Editing a minibinder against a Hymenobacter sorting domain protein

The binder covers a surface made mostly of beta strands, where aromatic side chains and threonines lie among a few charged residues. This surface belongs to the secretion system C-terminal sorting domain-containing protein of Hymenobacter sp. DG25B.

Target sequence: MVSSYDSYNNHLGTTFADWKNNIWATTAGTSYQLSYTDNAEIKSRIYKLFNVAANQFVNKTKTYYKDFAAVILAAKNTQQLNKLLQLAPNPASDQIIFKLAGLPMHELLTVEVFNSLGQSIQSFRLSPQKANQGHILDVSNLKAGVYSLRLLTSEGPITQRFVRE

The starting binder has 79 residues in three helices and meets the target through helices 2 and 3.

Starting sequence: SEKEFEKIIKSIKEIFDEAKKELKKKSGNDKKLLKKLKKMRKEVLRTLLEAFYDFGDFEAVKIIAKAGARSAKRFVENN

This is the structural model for those sequences.
């Protein structure tokens, strides 16, 4: 079994092989082909699955990253991770303070706010140190309603809902 | 289904836990082998999560789970 990564530390796939007839024969795997902008941002990703009958990786899906941010996945194991994200006050009026502690984090976090329709209405990068200390989010320009705050971490997405009164 | 996916994830975790026990029984507390098995577990789980959540490809989930389980068993057999 082999997993590979590119120079930007993005996963390129995982392959499984058996030793048959004095050769390693691939039996299963995933493979990704990534393209990048001049600023080293992911532009697109081609997802491929190994087809044993064809003895090759076959294209399944191509994702364009400008459209990729709209995908929200429900991860059942995130319930315990979500507890690490604390929000106050909730309901909020003009400001909400959020704090994420208890994870060893080294990379900038992507913070997104989604409305009740699942549309991203705010997005920014935040240092793990500031998230651990607490960060003030200005919500004064939001209409009254239910919103989701999502932090993308190395452990996966961490989400909490809040109410803007 | 997400319920079926959760069963597959649990099964993979159990298979790797059993492989760890068998590896310790067979080769003792060899830190290099145990670290390699831990890495294999992590990469199989990552690949399953990507197939299900990033691409919605349950066919791939079944294929990768079977291949991952086989890899764990063979690693113990060969060491």
């Amino acid at each position: 079994m082999v997993s590979s990564y590119d120079s930007y530390n993005n996963h390129l796939g995982t392959t499984f092989a058996d030793w048959k007839n004095n050769i390693w024969a691939t039996t299963a795997g995933t493979s990704y082909q990534l393209s990048y902008t001049d600023n080293a941002e992911i532009k697109s990703r081609i997802y491929k699955l190994f087809n044993v009958a064809a003895n090759q990786f076959v294209n399944k899906t191509k994702t364009y990253y400008k459209d990729f941010a709209a995908v929200i996945l429900a991860a059942k194991n995130t319930q315990q991770l979500n507890k690490l994200l604390q929000l106050a006050p909730n309901p909020a009026s003009d400001q909400i303070i959020f704090k994420l502690a208890g994870l060893p984090m080294h990379e900038l976090l992507t913070v997104e706010v989604f409305n009740s329709l699942g549309q991203s209405i705010q997005s920014f990068r935040l240092s793990p140190q500031k998230a651990n200390q607490g960060h003030i989010l200005d919500v004064s320009n939001l209409k009254a309603g239910v919103y989701s705050l999502r932090l993308l971490t190395s452990e996966g997405p961490i989400t909490q809902r809040f109410v803007r009164e | 289904s997400e319920k079926e996916f959760e069963k597959i994830i649990k099964s993979i975790k159990e298979i790797f836990d059993e492989a760890k026990k068998e590896l310790k029984k067979k080769s003792g507390n060899d830190k290099k082998l145990l670290k390699k098995l831990k890495k294999m577990r992590k990469e199989v789980l990552r690949t399953l999560l990507e197939a299900f959540y990033d691409f919605g490809d349950f066919e791939a989930v079944k294929i990768i789970a079977k291949a991952g389980a086989r890899s764990a068993k063979r690693f113990v057999e060969n060491n």

All structures and binding outcomes here are computational estimates, and none has been measured. Each variant is compared with the baseline, the best design so far, and its edits are kept only if it becomes the new baseline. Edited positions always belong to the binder.

1. The edits are E to T at position 2, which has no steady target contact, and T to K at position 47. In helix 2, T47 hydrogen-bonds to target T14 and rests against T14 and T30. The pair leaves the predicted hold far looser than the baseline's. No reliable bound arrangement emerges, possibly because a long, charged lysine fits poorly between the target's threonines.

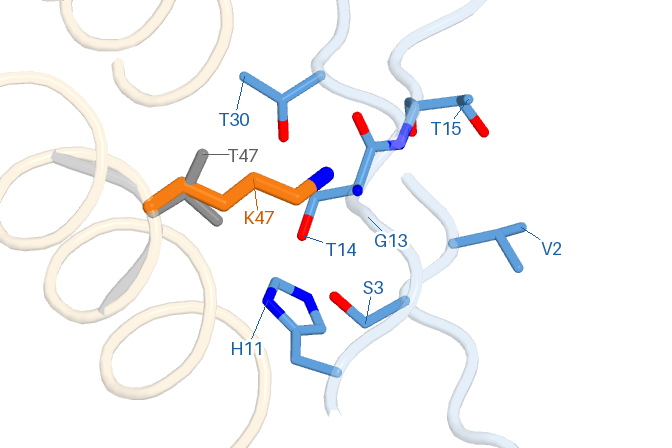
T47K near target T14 and T30, with the old side chain gray, the new one orange and the target's residues blue. Here and below, any dashes link polar atoms that lie close in one sampled model; the discussion ignores those that don't recur across predictions.

2. Helix 3 takes I to Y at position 64 and S to K at position 71. Both old residues touch target F16, and I64 also covers target G29 and T30. With these edits in place, predicted binding is far weaker. The binder finds no convincing placement, which suggests that one or both larger side chains crowd the area around F16.

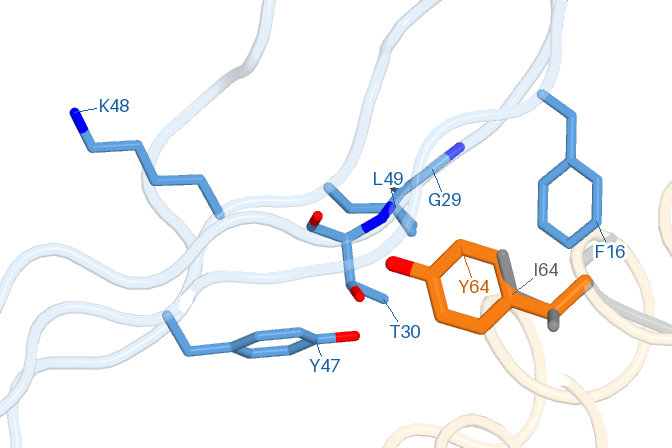
I64Y beside target F16, G29 and T30.

3. This variant combines D to M at position 57, R to K at position 70 and S to F at position 71. Loop residue D57 hydrogen-bonds to target Y47 and forms a salt bridge with target K60, while R70 pairs with target D18 and S71 touches target F16. This form is predicted to grip far less tightly, and its placement is uncertain. Methionine cannot reproduce aspartate's polar bonds, though the other edits may share the blame.

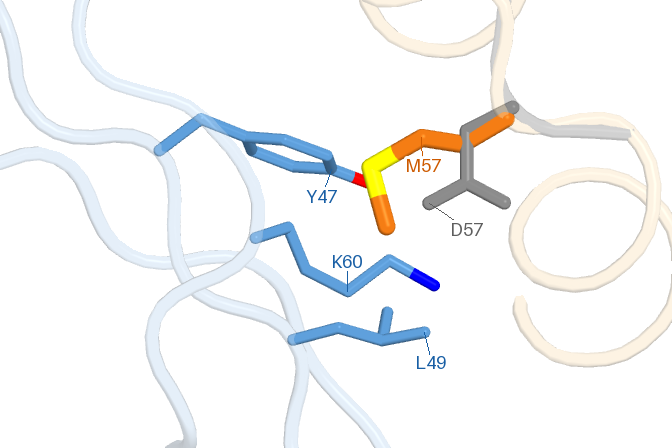
D57M beside target Y47, L49 and K60.

4. The edits are E to A at position 6, A to W at position 60 and A to L at position 67. E6 has no steady partner, while in helix 3 A60 meets target L49 and A67 meets target F16. Under these edits, the interface is expected to become far weaker. No dependable complex is modelled, perhaps because the alanines sit too close to the target to allow bulky replacements.

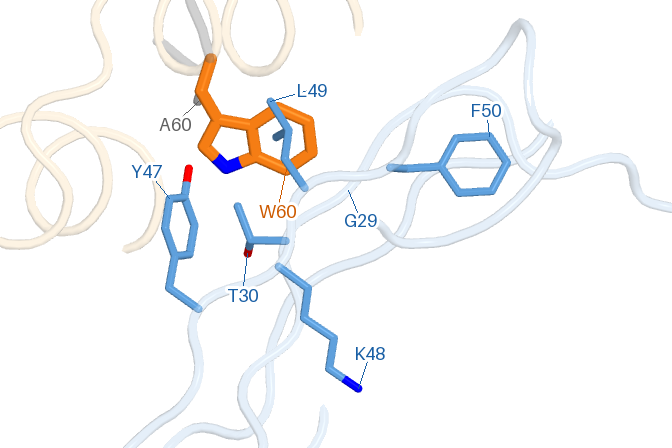
A60W near target Y47, K48 and L49.

5. Helix 3 takes S to E at position 71, which touches target F16, and R to Q at position 74, which forms a salt bridge with target D18. The pair tightens the predicted hold, and this variant becomes the baseline. E71 keeps the F16 contact, lies against target M1 and hydrogen-bonds to its backbone, whereas Q74 only grazes D18. The new contacts plausibly outweigh the lost salt bridge.

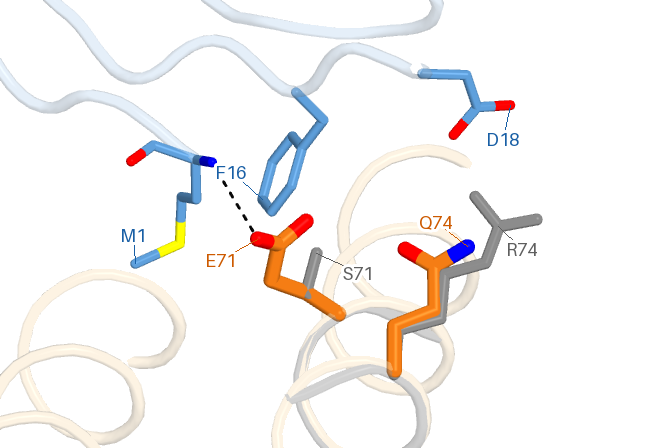
S71E and R74Q with target M1, F16 and D18.

6. The edits are T to A at position 47, F to N at position 55 and G to A at position 68. T47 bonds to target T14, F55 lies against target Y32, R45 and Y47, and G68 skims target F16. With these in place, predicted binding is about the same, so the baseline stays. N55 hydrogen-bonds to Y32 and R45 and A68 meets F16, but A47 loses the T14 bond, and binder I64 leaves target G29 and T30 as the binder shifts. Gains and losses may cancel.

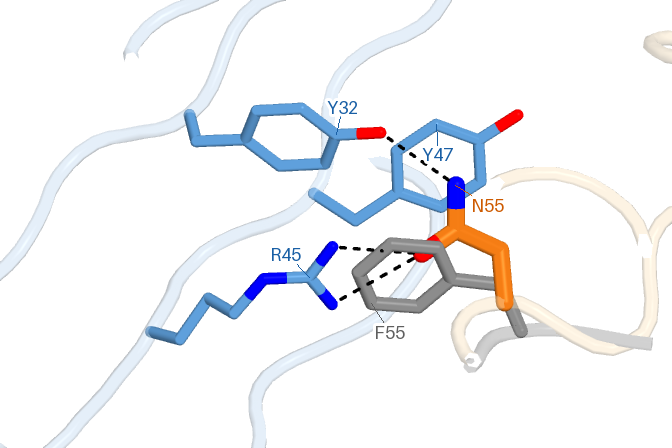
F55N beside target Y32, R45 and Y47.

7. This variant has E to D at position 2, E to D at position 43 and F to V at position 55. E2 has no steady partner, E43 hydrogen-bonds to target S3 and Y5, and F55 touches target Y32, R45 and Y47. This form is predicted to grip less tightly. The binder shifts, D43 touches only target M1, and V55 loses R45. Both of these helix 2 side chains may be too short to reach all their former partners.

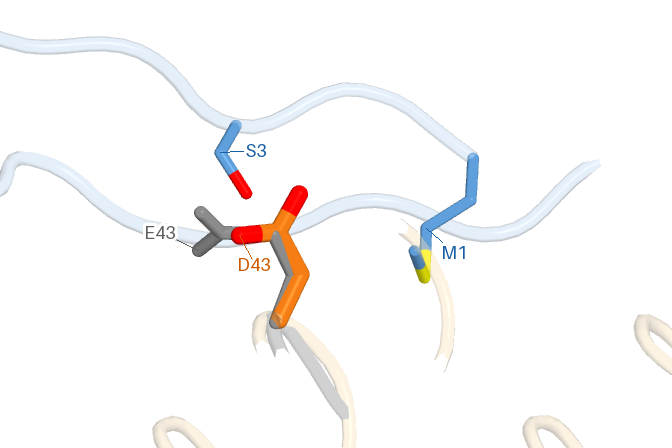
E43D with target M1 and S3.

8. Helix 3 takes A to N at position 67, which rests on target F16, and R to K at position 70, which pairs with target D18. Under these edits, the computed interface becomes far weaker, with no trustworthy arrangement to inspect. Polar asparagine may suit the aromatic ring poorly, and lysine may not match arginine's bonding geometry.

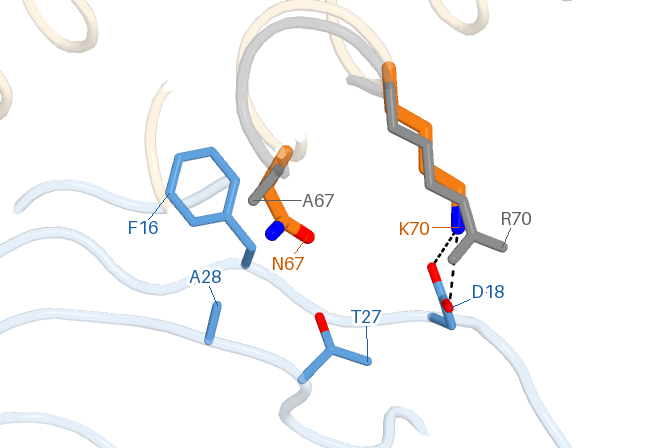
A67N and R70K near target F16, D18 and A28.

9. The edits are K to E at position 13 in helix 1 and A to L at position 51 in helix 2. K13 has no steady contact, and A51 only brushes target Y47. They leave the predicted hold tighter, giving a new baseline. L51 settles against target T30 and Y47, plausibly filling a gap, while E13 lightly touches target P89, S93 and Q95. The binder shifts and helix 1 joins the interface: its E6 and I9 meet P89, and its K10 forms a salt bridge with target E165.

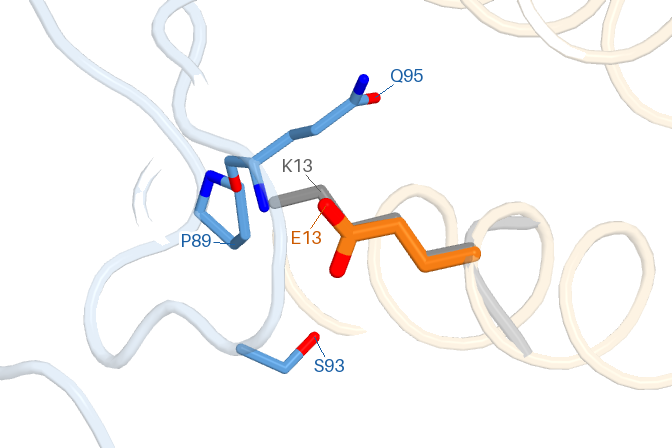
K13E near target P89, S93 and Q95.

10. This variant has E to A at position 13, which brushes the target around P89, and E to Y at position 43, which hydrogen-bonds to target S3 and Y5. With both in place, predicted binding is far weaker. The binder cannot be placed with confidence. As variant 7 also suggests, position 43 may need glutamate's combination of reach and hydrogen-bond acceptors.

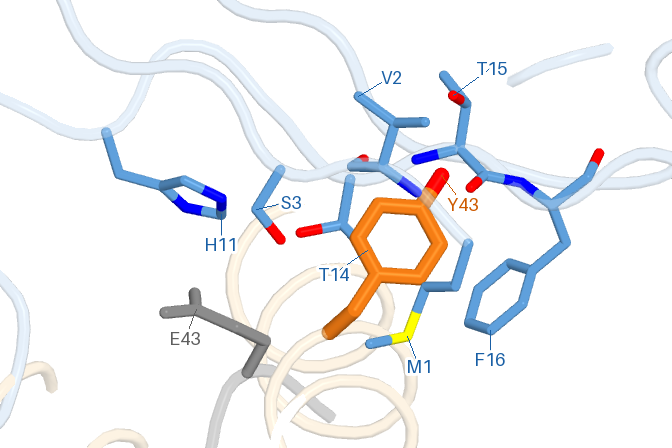
E43Y near target M1, S3 and T14.

11. The edits are E to Q at position 13, lightly touching target P89, S93 and Q95, and A to S at position 67, against target F16. This form is expected to grip less tightly. S67 still meets F16, but the binder moves and Q13 grazes the target around V163 and E165. Binder E6, I9 and K10 lose their partners, a cost that new contacts, such as binder E2 with target R161, apparently do not repay.

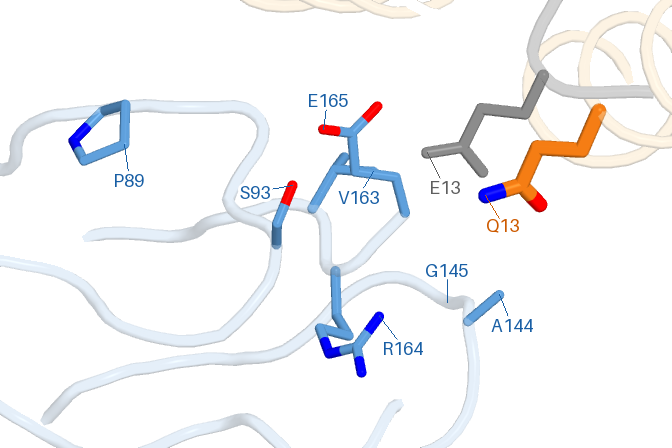
E13Q with target P89, S93, V163 and E165.

12. The edits are K to R at position 10 and E to M at position 50. K10 pairs with target E165, and E50 in helix 2 hydrogen-bonds to target H11 and Y32. Under these edits, the modelled interface becomes far weaker. M50 merely rests on Y32, R10 has no steady partner, and binder E6 and I9 slip off target P89. Losing polar anchors on both helices is a likely cause.

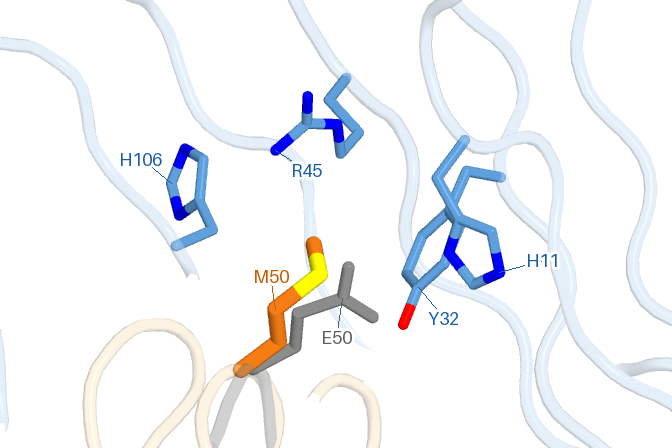
E50M beside target H11, Y32 and R45.

13. This variant combines K to E at position 42, F to N at position 55 and G to A at position 68. K42 touches target I136, F55 covers target Y32, R45 and Y47, and G68 skims target F16. The edits tighten the predicted hold and enter the baseline. E42 keeps I136, N55 hydrogen-bonds to Y32 and R45 while still touching Y47, and A68 rests on F16. Target R45 also switches its salt bridge from binder D54 to E50. Retaining binder T47 may explain the contrast with variant 6, but position 42 and the baseline differ too.

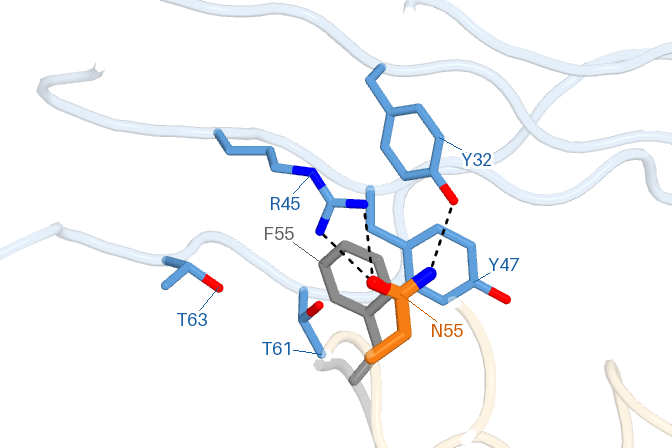
F55N among target Y32, R45, Y47, T61 and T63.

14. The edits are K to Q at position 10, which touches target P89 and pairs with target E165, and N to Q at position 55, which bonds to target Y32 and R45. With these in place, computed binding is far weaker, and no credible complex forms. Neutral Q10 cannot make a salt bridge, and the extra carbon in Q55 may misplace its amide.

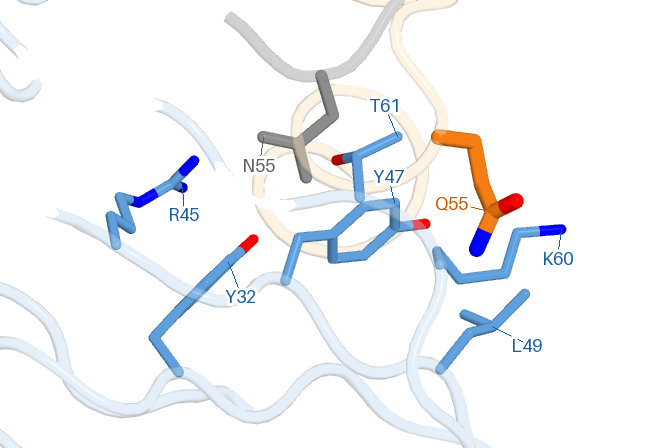
N55Q near target Y32, R45 and Y47.

15. The edits are E to D at position 6 and N to Q at position 78. E6 touches target A88 and P89 and bonds to the backbone of target N90, while N78, at the end of helix 3, has no steady contact. This form is predicted to grip more tightly and becomes the baseline. D6 keeps only P89, Q78 remains free, and binder F5 now meets A88. These contacts do not clearly explain the gain.

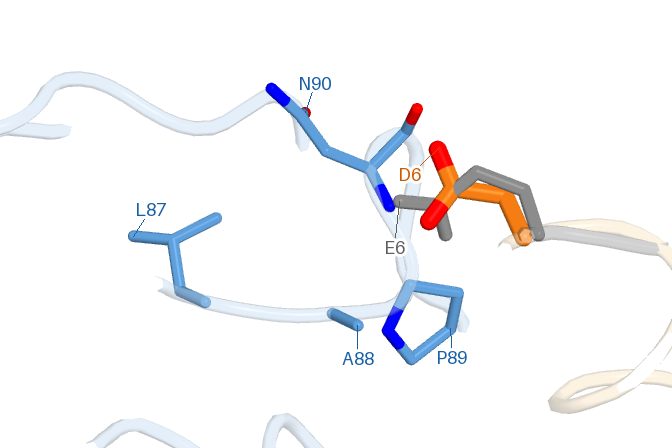
E6D beside target A88, P89 and N90.

16. This variant has E to D at position 13, now resting on target P89, and E to T at position 42, against target I136. Under these edits, the interface is expected to become far weaker. Neither new residue keeps a steady contact, and the shifted binder loses hydrogen bonds from its K10 to target P91 and from its R41 to target Q95. The shorter side chains probably lack the necessary reach.

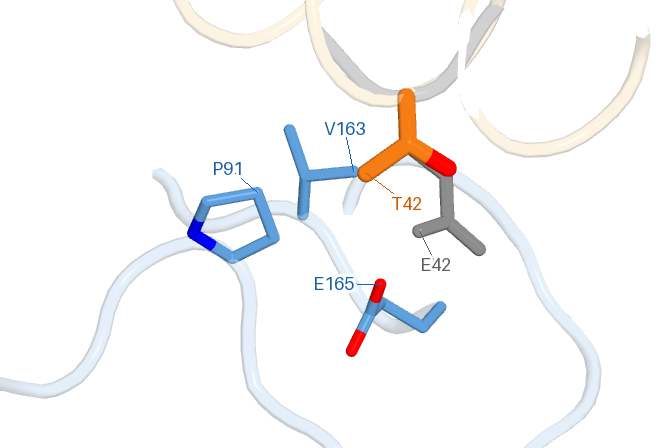
E42T with target P91, V163 and E165.

17. Helix 1 takes D to W at position 6 and E to G at position 13, where both old residues touch target P89. The pair leaves the predicted hold far looser. W6 meets target A88 and P89, but G13 has no steady contact, binder F5 loses A88, and binder K10 loses target P89 and P91. Tryptophan may displace its neighbors, and flexible glycine may destabilize the helix.

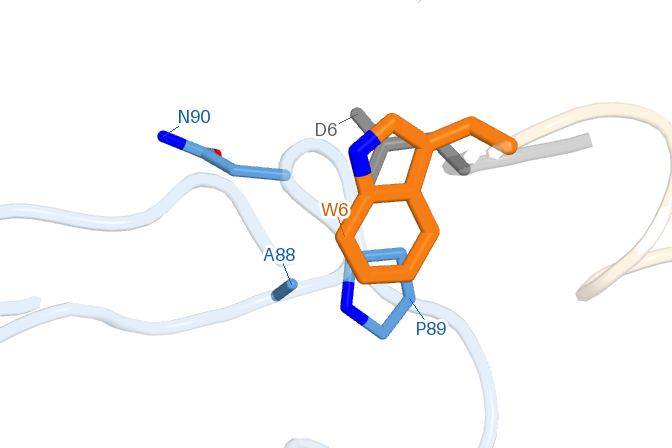
D6W beside target A88, P89 and N90.

The best design is variant 15, which is predicted to bind far more strongly than the start. It carries E6D, K13E, K42E, A51L, F55N, G68A, S71E, R74Q and N78Q.

Final sequence: SEKEFDKIIKSIEEIFDEAKKELKKKSGNDKKLLKKLKKMREEVLRTLLELFYDNGDFEAVKIIAKAAAREAKQFVEQN

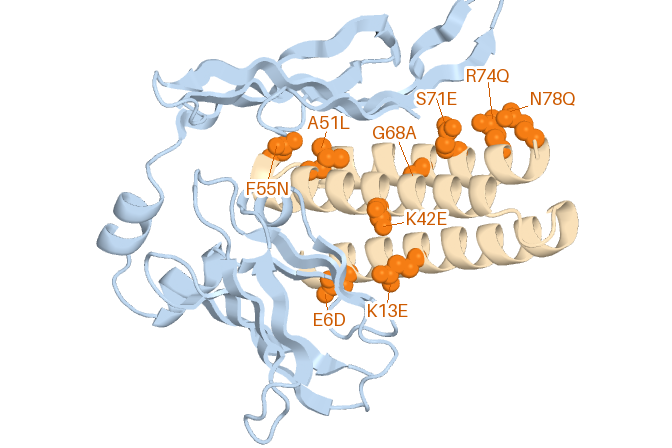
The final complex, with the target pale blue, the binder pale orange and the side chains that differ from the start as orange spheres.

Because edits always come in groups, the preferences at single positions are inferences. Along binder helix 2, the predictions favor polar side chains of well-matched length: E43 for target S3 and Y5, T47 for target T14, E50 for target H11, Y32 and R45, and N55 for target Y32 and R45. Binder L51 adds nonpolar contact with target T30 and Y47, and the loop's acidic D57 engages target Y47 and K60.

On helix 3, they favor alanine at 60 against target L49, with isoleucine at 64 and alanines at 67 and 68 around target F16. Charged residues border this patch, R70 pairing with target D18 and E71 reaching the backbone of target M1. They also favor a wider footprint, with binder F5, D6, I9 and E13 around target A88 and P89, K10 paired with target E165, and E42 against target I136.

The predictions disfavor designs with bulky replacements at binder positions 47, 60, 64 or 67, polar residues at 67, side chains shorter than glutamate at 13, 42 or 43, or edits that remove the polar bonds at 10, 50 or 57.